Engineer: Which surface of the target, methylated-DNA--protein-cysteine methyltransferase from candidate-phyla bacteria, does this antibody Fv cover?

Target sequence: MNKKSFKDKVLEIVANIPKGSTMTYKEVAIAAKSPRAFRAVGTIMAHNFNPKIPCHRVIKSSGQIGNYNRGGERKKQAILKQEKAI

Starting antibody: VH: EVQLVQSGAEVKKPGSSVKVSCKASGGSFGFNFYSWVRQAPGQGLEWMGGIILLSAVINYAQKFQGRVTITADESTSTAYMELSSLRSEDTAVYYCARLPWASSVTPIWGQGTLVTVSS VL: NFMLTQPHSVSESPGKTVTISCTRSSGSIGSDNVYWYQQRPGSAPTTVIYRNNKRPSGVPDRFSGSIDSSSNSASLTISGLKTEDEADYYCQSSDLEKYLYVFGGGTKLTVL

The two are predicted to dock like this:
């Protein structure tokens, strides 16, 4: 089996975050076997416009919502509240 | 609500192997990190190893490296732990658990499986 | 890697308060979250504190958790002790960057 790229691992992990849950950028990086690559996770999320990948469910380690490329932090927070994730 | 249901108690002879199953219900099986934790009679909890299903990361505690194998079957939502070359000191209750690996994950414990190793 | 050290046993009378410590041997106690489990005889562990100081639904507010950076330890505090609180208590932390979990040795709480 061919090894998946880091980007592919990240997208697969985020795709499986259930409605009502969140992960931090660092937690995604840990799950992708690259614990220190959390900034790269952020870059991948910022460039992802596939609506089937729930990027809004990835937040900062501080618990702050963070930016969202499909309407900004306020929109991301609204979606997370609707999902009962926060 | 997620539940973890383990296979029944086993009696084994020294030198043999045991494979304990842990079936998850009521949640996303593939999102979780499943651990195996054992407890010998009168003793504390001892982490043996675990698996993150999404990334196929498997890690074992050094004490069990080489004797323990952790696997999972996504089609049946079941994790497995196999311990080989059993000795009497392996007599213990074996728990599967979803231990916290992400801040949104709460711990869940299976009911435990007693494995008795005796001649 | 690190160890978590707990007292082997503690005892206290009903209605009183007990604190169970959990000291981390290397690295900071604040590096990863601390969890506390209660285990009654013959039963699986159940969670009484998650993420350092939070209670799951159904756990009475007389259970509380805290972190003390100066002593590099976590604590479980149980106030208003009841006889049903008699159990073994384990702290647990991790090094998630290394995919490792560590349990404390456990503390037997006796309520006299």
């Amino acid at each position: 089996m061919n090894k998946k790229s880091f980007k592919d691992k990240v997208l697969e992990i985020v795709a499986n975050i259930p409605k009502g849950s969140t992960m931090t950028y660092k937690e995604v990086a840990i799950a992708a076997k690259s614990p220190r690559a959390f900034r790269a996770v952020g870059t991948i999320m910022a460039h992802n416009f596939n609506p089937k990948i729930p990027c809004h469910r990835v937040i900062k380690s501080s618990g702050q919502i963070g930016n969202y490329n499909r309407g900004g932090e306020r929109k991301k927070q609204a979606i997370l509240k609707q999902e009962k994730a926060i | 609500e997620v539940q973890l249901v383990q296979s029944g108690a086993e009696v084994k002879k020294p030198g043999s192997s045991v494979k304990v199953s842990c079936k998850a219900s009521g949640g996303s099986f593939g999102f979780n990190f499943y651990s195996w934790v054992r407890q010998a009679p009168g003793q504390g909890l001892e982490w043996m190893g675990g698996i993150i299903l999404l990334s196929a990361v498997i890690n074992y505690a050094q004490k069990f490296q080489g004797r323990v194998t952790i696997t999972a079957d996504e089609s049946t939502s079941t994790a497995y732990m196999e311990l080989s070359s059993l000795r009497s000191e392996d007599t213990a209750v074996y728990y599967c658990a979803r231990l916290p690996w992400a801040s949104s994950v709460t711990p869940i414990w299976g009911q435990g499986t007693l494995v008795t190793v005796s001649s | 890697n690190f160890m978590l050290t707990q007292p082997h046993s503690v005892s206290e009378s009903p209605g009183k308060t007990v604190t169970i410590s959990c000291t981390r041997s290397s690295g900071s106690i604040g590096s990863d979250n601390v969890y506390w489990y209660q285990q009654r005889p013959g039963s699986a562990p159940t969670t009484v504190i998650y993420r350092n100081n939070k209670r799951p639904s159904g756990v009475p507010d007389r259970f509380s958790g805290s972190i003390d950076s100066s002593s590099n330890s976590a604590s479980l505090t149980i106030s208003g002790l009841k006889t049903e609180d008699e159990a073994d208590y384990y702290c647990q932390s991790s090094d998630l960057e290394k995919y490792l979990y560590v349990f404390g040795g456990g503390t037997k709480l006796t309520v006299l």

Analyst: It covers two helical stretches, around Asn16 and from Lys26 to Ala31, and the adjoining loops, which carry Pro18, Thr22, Met23 and Lys33. The structures are computed rather than measured, so every effect on binding is a prediction too. Antibody residues are marked VH or VL and numbered sequentially along each chain. Each variant is compared with the parent sequence, the best design up to that point.

Engineer: What does VL Y99F do? In CDR-L3, the tyrosine rests on target Ile30 and hydrogen-bonds to its backbone.

Analyst: By the model, the variant is about as likely to bind as the parent sequence, which stays. Phenylalanine keeps the packing without the hydrogen bond, suggesting that the hydroxyl adds little.

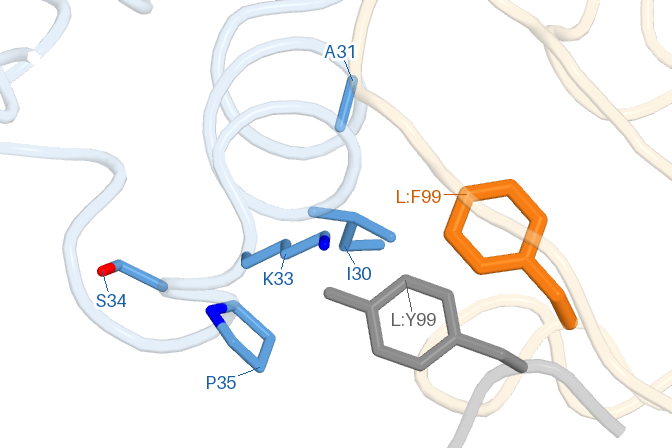
VL Y99F is shown near target Ile30 and Ala31, with the old side chain gray, the new one orange and target residues blue. Only one of the repeated predictions is pictured each time, with dashes for its possible hydrogen bonds; only those that persist from model to model count as bonds in the text.

Engineer: And VL L96W, where the leucine only grazes target Ile30?

Analyst: The predicted chance of binding hardly moves, so the swap is dropped. Tryptophan packs against Ile30, but VL Glu97 loses its salt bridge to target Lys26 and its contact with Pro35. Gain and loss may cancel.

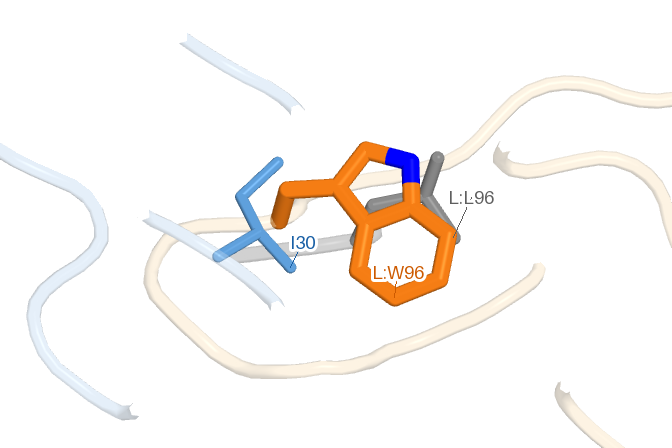
VL L96W is shown beside target Ile30.

Engineer: What about VH F31Y+S103Y? VH Phe31 in CDR-H1 lies against target Asn16, Ile17, Pro18 and Met23, while VH Ser103 in CDR-H3 hydrogen-bonds to target Glu27 through backbone and side chain.

Analyst: That pair is less likely to bind, by the model. No reliable pose emerges, and the cost cannot be assigned to either swap.

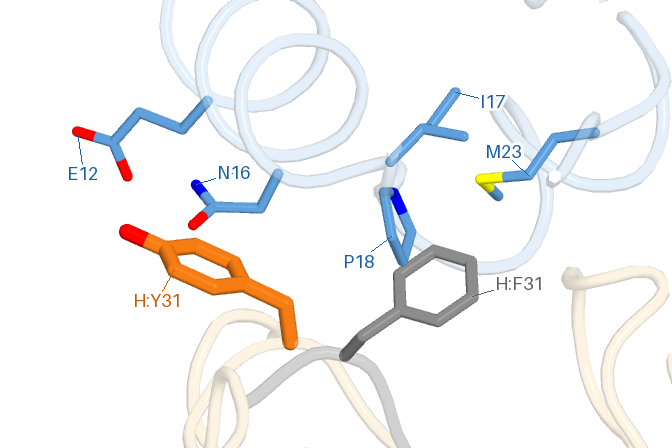
VH F31Y is shown with target Asn16, Ile17, Pro18 and Met23.

Engineer: How does VH G30R fare? This CDR-H1 glycine has no consistent target contact.

Analyst: The model makes it far more likely to bind, and it becomes the parent sequence. Arginine only brushes target Glu12 and Asn16, while VL Tyr99 loses its hold on target Ile30. A positive charge near Glu12 plausibly helps, though such light contacts do not explain the size of the gain.

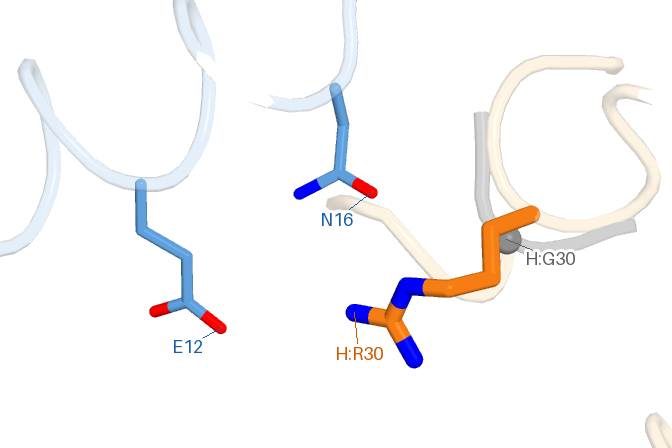
VH G30R is shown with target Glu12 and Asn16.

Engineer: What happens with VH F31K, replacing the ring that covers target Asn16 through Pro18 and Met23?

Analyst: Binding becomes far less likely in the model, with no dependable pose. A flexible, charged chain probably substitutes poorly for a flat ring on this largely nonpolar patch.

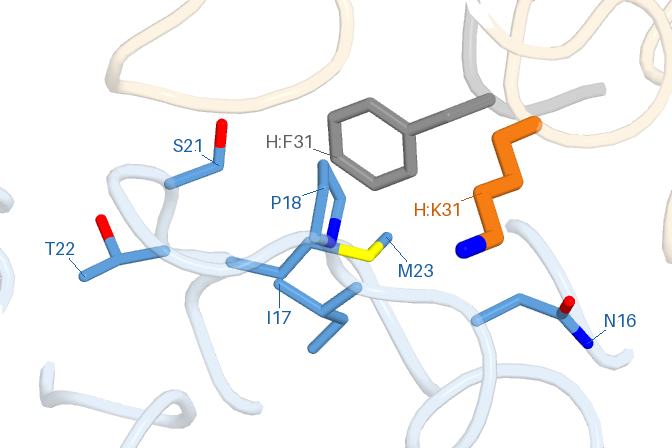
VH F31K is shown with target Asn16, Pro18 and Met23.

Engineer: And VH L54A? In the parent sequence, this CDR-H2 leucine leans on target Ile13 and Asn16.

Analyst: It is far less likely to bind, by the model. Alanine makes no lasting contact and the pose shifts. VH Phe31 trades target Ile17 and Pro18 for Ile13, and VH Ser28 also leaves Pro18. Leucine's bulk seems to keep the neighboring loop seated.

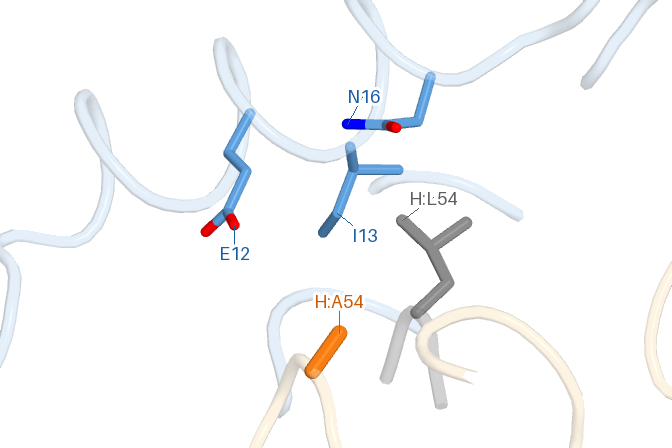
VH L54A is shown with target Glu12, Ile13 and Asn16.

Engineer: What does VH S104Y do? This CDR-H3 serine sits against target Thr22 and hydrogen-bonds to its backbone.

Analyst: The model rates the variant less likely to bind. Tyrosine reaches target Pro18, Ser21 and Met23 but gives up the hydrogen bond, and VH Ser28 and Phe31 both lose Pro18. The ring may compete for surface that CDR-H1 already uses.

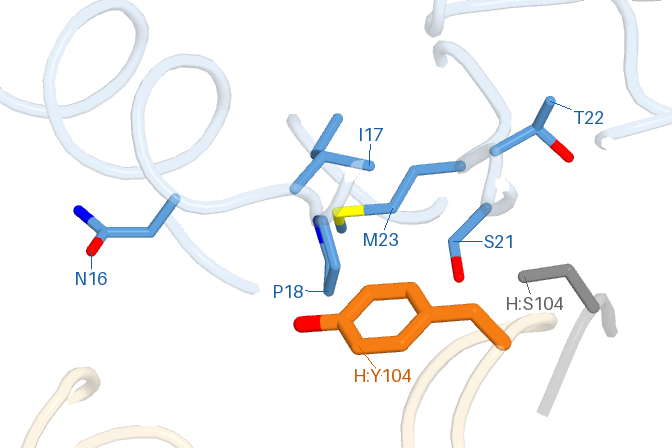
VH S104Y is shown with target Pro18, Ser21, Thr22 and Met23.

Engineer: How about VH S55V, where the CDR-H2 serine now touches target Ala31?

Analyst: This variant is more likely to bind, by the model, and becomes the parent sequence. Valine keeps the Ala31 contact and makes a backbone hydrogen bond to target Lys33, while VH Ala56 loses its own. The salt bridge from VL Glu97 to target Lys26 also goes. A nonpolar side chain probably suits Ala31's methyl group better than a hydroxyl does.

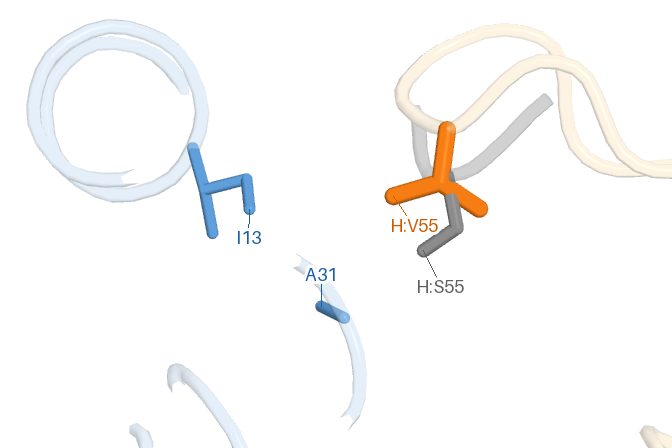
VH S55V is shown with target Ile13 and Ala31.

Engineer: And VH L54Y, replacing the leucine against target Ile13 and Asn16?

Analyst: Binding is predicted to be less likely. Tyrosine keeps those contacts, adds target Met23 and hydrogen-bonds to the Ile13 backbone, while VH Trp101 loses target Ala31. The larger ring may disturb the surrounding fit despite touching more.

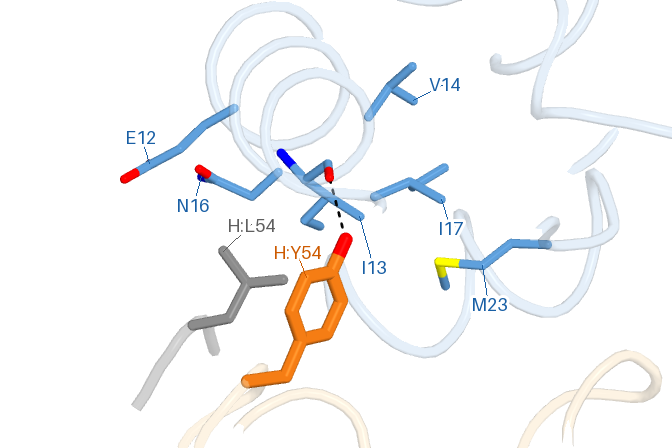
VH L54Y is shown with target Ile13, Asn16 and Met23.

Engineer: What comes of VH F31W, at the ring on target Asn16, Ile17, Pro18 and Met23?

Analyst: The modeled likelihood of binding is essentially unchanged, so the parent sequence stays. Tryptophan covers the same patch plus target Ser21. There appears to be room for a larger aromatic ring, without a clear reward.

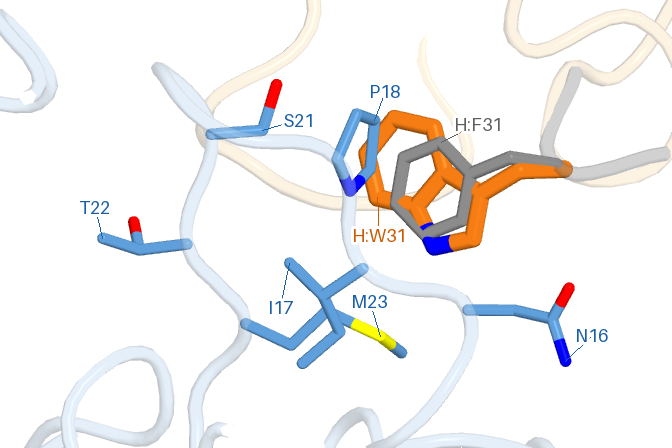
VH F31W is shown with target Asn16, Pro18, Ser21 and Met23.

Engineer: And VH F31R+S103R, changing both that ring and the serine bonded to target Glu27?

Analyst: Together they leave the antibody far less likely to bind, by the model, and its placement is uncertain. The result echoes lysine at VH 31, although either arginine could be responsible.

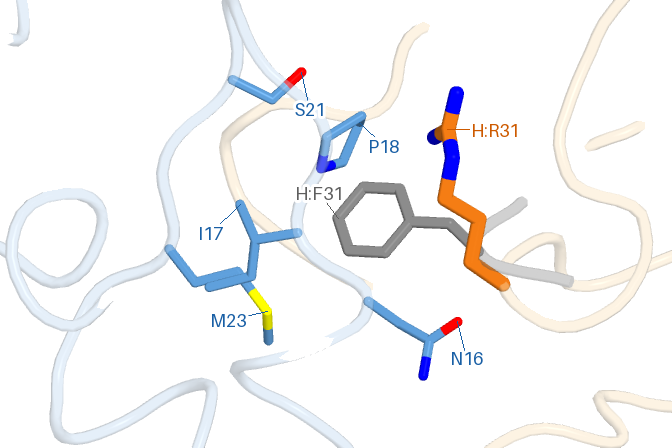
VH F31R is shown with target Asn16, Pro18 and Met23.

Engineer: How does VH S104N fare, given the serine's hydrogen bond to target Thr22?

Analyst: It comes out less likely to bind in the model. Asparagine still bonds to the Thr22 backbone and lies against target Ser21 and Thr22, so the contacts do not explain the decline.

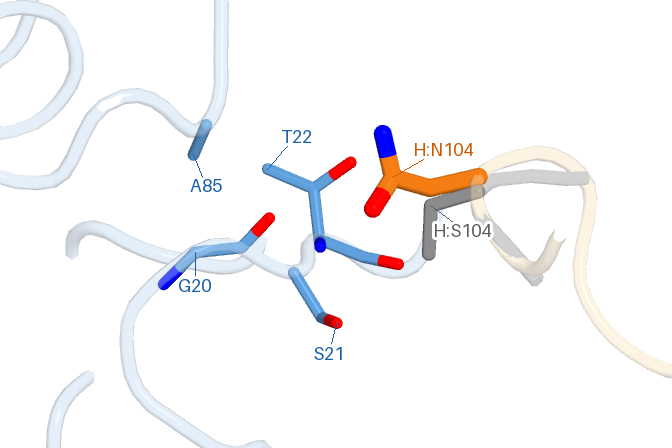
VH S104N is shown with target Ser21 and Thr22.

Engineer: What about VH F31L, where phenylalanine covers the patch around target Pro18?

Analyst: The prediction is that it is far less likely to bind, and no trustworthy pose appears. Leucine is nonpolar too, which suggests that the patch needs a broad aromatic face as well as hydrophobicity.

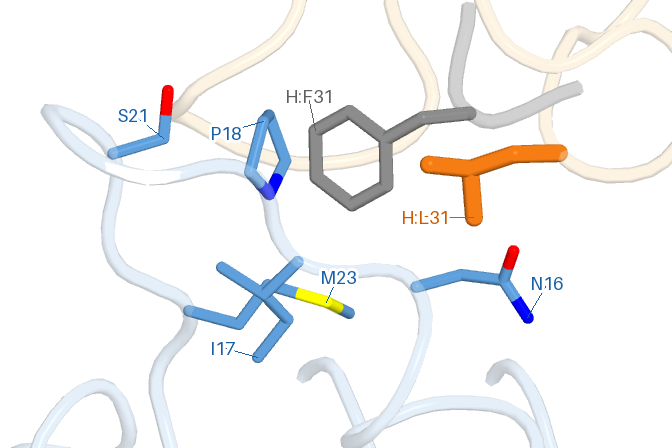
VH F31L is shown with target Ile17, Pro18 and Met23.

Engineer: And VH S104H, again at the serine holding the backbone of target Thr22?

Analyst: By the model, binding is far less likely. Histidine touches Thr22 without the hydrogen bond. With tyrosine and asparagine also behind serine, the site seems to prefer a small hydrogen-bonding side chain.

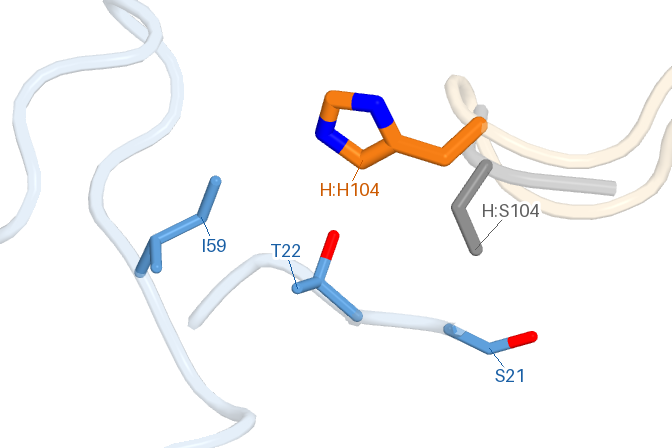
VH S104H is shown with target Ser21, Thr22 and Ile59.

Engineer: What does VH F31W+W101H do? VH Phe31 occupies the patch around target Pro18, and VH Trp101 in CDR-H3 contacts target Met23 and Ala31.

Analyst: The pair is more likely to bind, by the model, and becomes the parent sequence. VH Trp31 extends to target Ser21, VH His101 merely skims target Glu27, and VH Leu54 gains target Glu12. Since F31W alone is neutral, W101H appears to help, at least alongside it. Perhaps two tryptophans crowd each other around Met23.

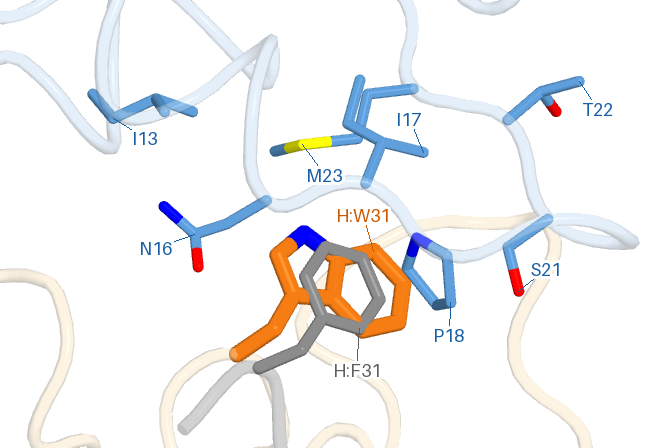
VH F31W is shown with target Ile13, Pro18, Ser21 and Met23.

Engineer: How about VH A56F, where the alanine just reaches target Lys33?

Analyst: The model finds it about equally likely to bind, so the swap is not kept. Phenylalanine also makes only glancing contact with Lys33, and its extra bulk probably goes unused.

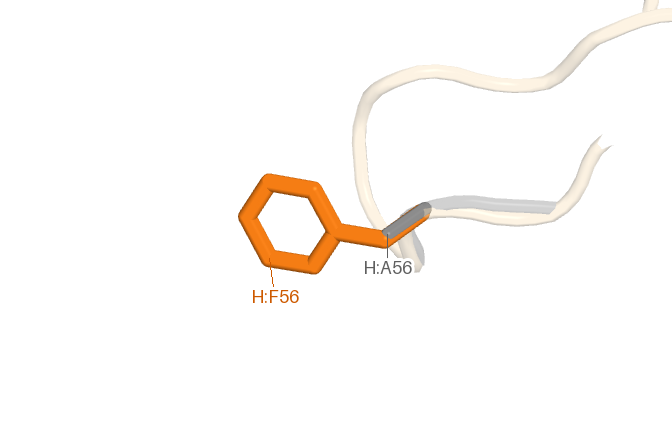
VH A56F is shown with no target residue close enough to be drawn.

Engineer: And VH W31L? The tryptophan spans target Asn16, Ile17, Pro18, Ser21 and Met23.

Analyst: That variant is far less likely to bind, by the model, and lacks a credible pose. As when it replaces phenylalanine, leucine apparently cannot stand in for a ring here.

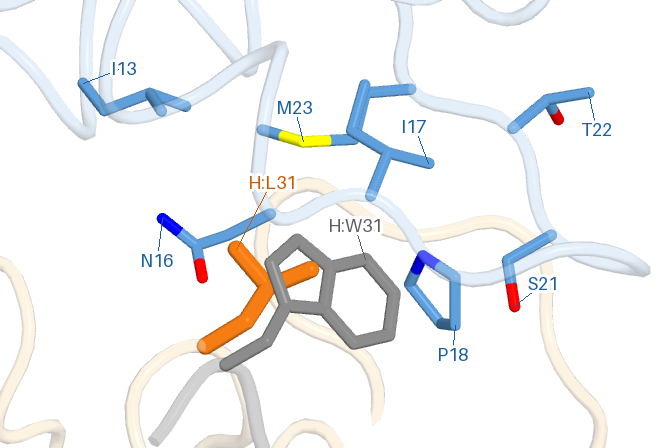
VH W31L is shown with target Asn16, Pro18, Ser21 and Met23.

Engineer: What happens with VH V55R + VL L96W? VH Val55 contacts target Ile13 and Ala31 and bonds through its backbone to Lys33, while VL Leu96 lightly touches target Glu27 and Ile30.

Analyst: Predicted binding becomes far less likely, with no settled pose. VL L96W is neutral in the starting design, so suspicion falls on a long, charged arginine in a nonpolar spot, although no variant isolates it.

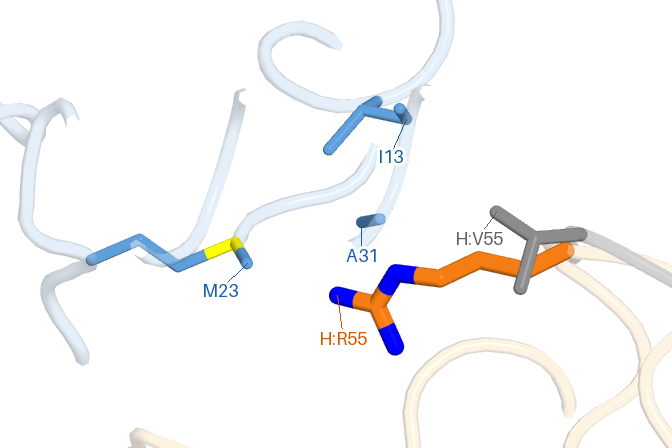
VH V55R is laid onto the earlier design's pose, with target Ile13, Met23 and Ala31.

Engineer: Which design ranks best overall?

Analyst: The one carrying VH G30R+F31W+S55V+W101H, with VL unchanged. By the model, it is far more likely to bind than the start, and its interface is predicted with confidence.

Its sequence is: VH: EVQLVQSGAEVKKPGSSVKVSCKASGGSFRWNFYSWVRQAPGQGLEWMGGIILLVAVINYAQKFQGRVTITADESTSTAYMELSSLRSEDTAVYYCARLPHASSVTPIWGQGTLVTVSS VL: NFMLTQPHSVSESPGKTVTISCTRSSGSIGSDNVYWYQQRPGSAPTTVIYRNNKRPSGVPDRFSGSIDSSSNSASLTISGLKTEDEADYYCQSSDLEKYLYVFGGGTKLTVL

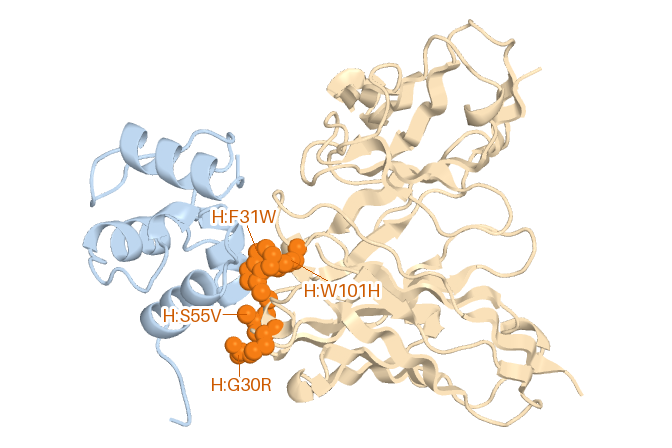
The whole final complex is shown with the target pale blue, the binder pale orange and side chains that differ from the start as orange spheres.

Engineer: What does this target want from a binder?

Analyst: The predictions favor an interface carried mainly by VH. They favor arginine at VH 30, which in the final design forms a salt bridge with target Glu12 and a hydrogen bond with Asn16, and phenylalanine or tryptophan at VH 31, over target Pro18 and Met23. Medium-sized nonpolar residues, VH Leu54 and Val55, suit the surface around target Ile13 and Ala31. Beside VH Trp31, histidine is preferred to tryptophan at VH 101. Serine fits best at VH 104, bonding to the backbone of target Thr22. VH Ser103 holds target Glu27, though its importance is never isolated.

The predictions argue against leucine or a positive charge at VH 31, a much smaller or larger residue at VH 54, extra bulk at VH 104 and probably arginine at VH 55. The swaps at VH 56, VL 96 and VL 99 make little difference on their own.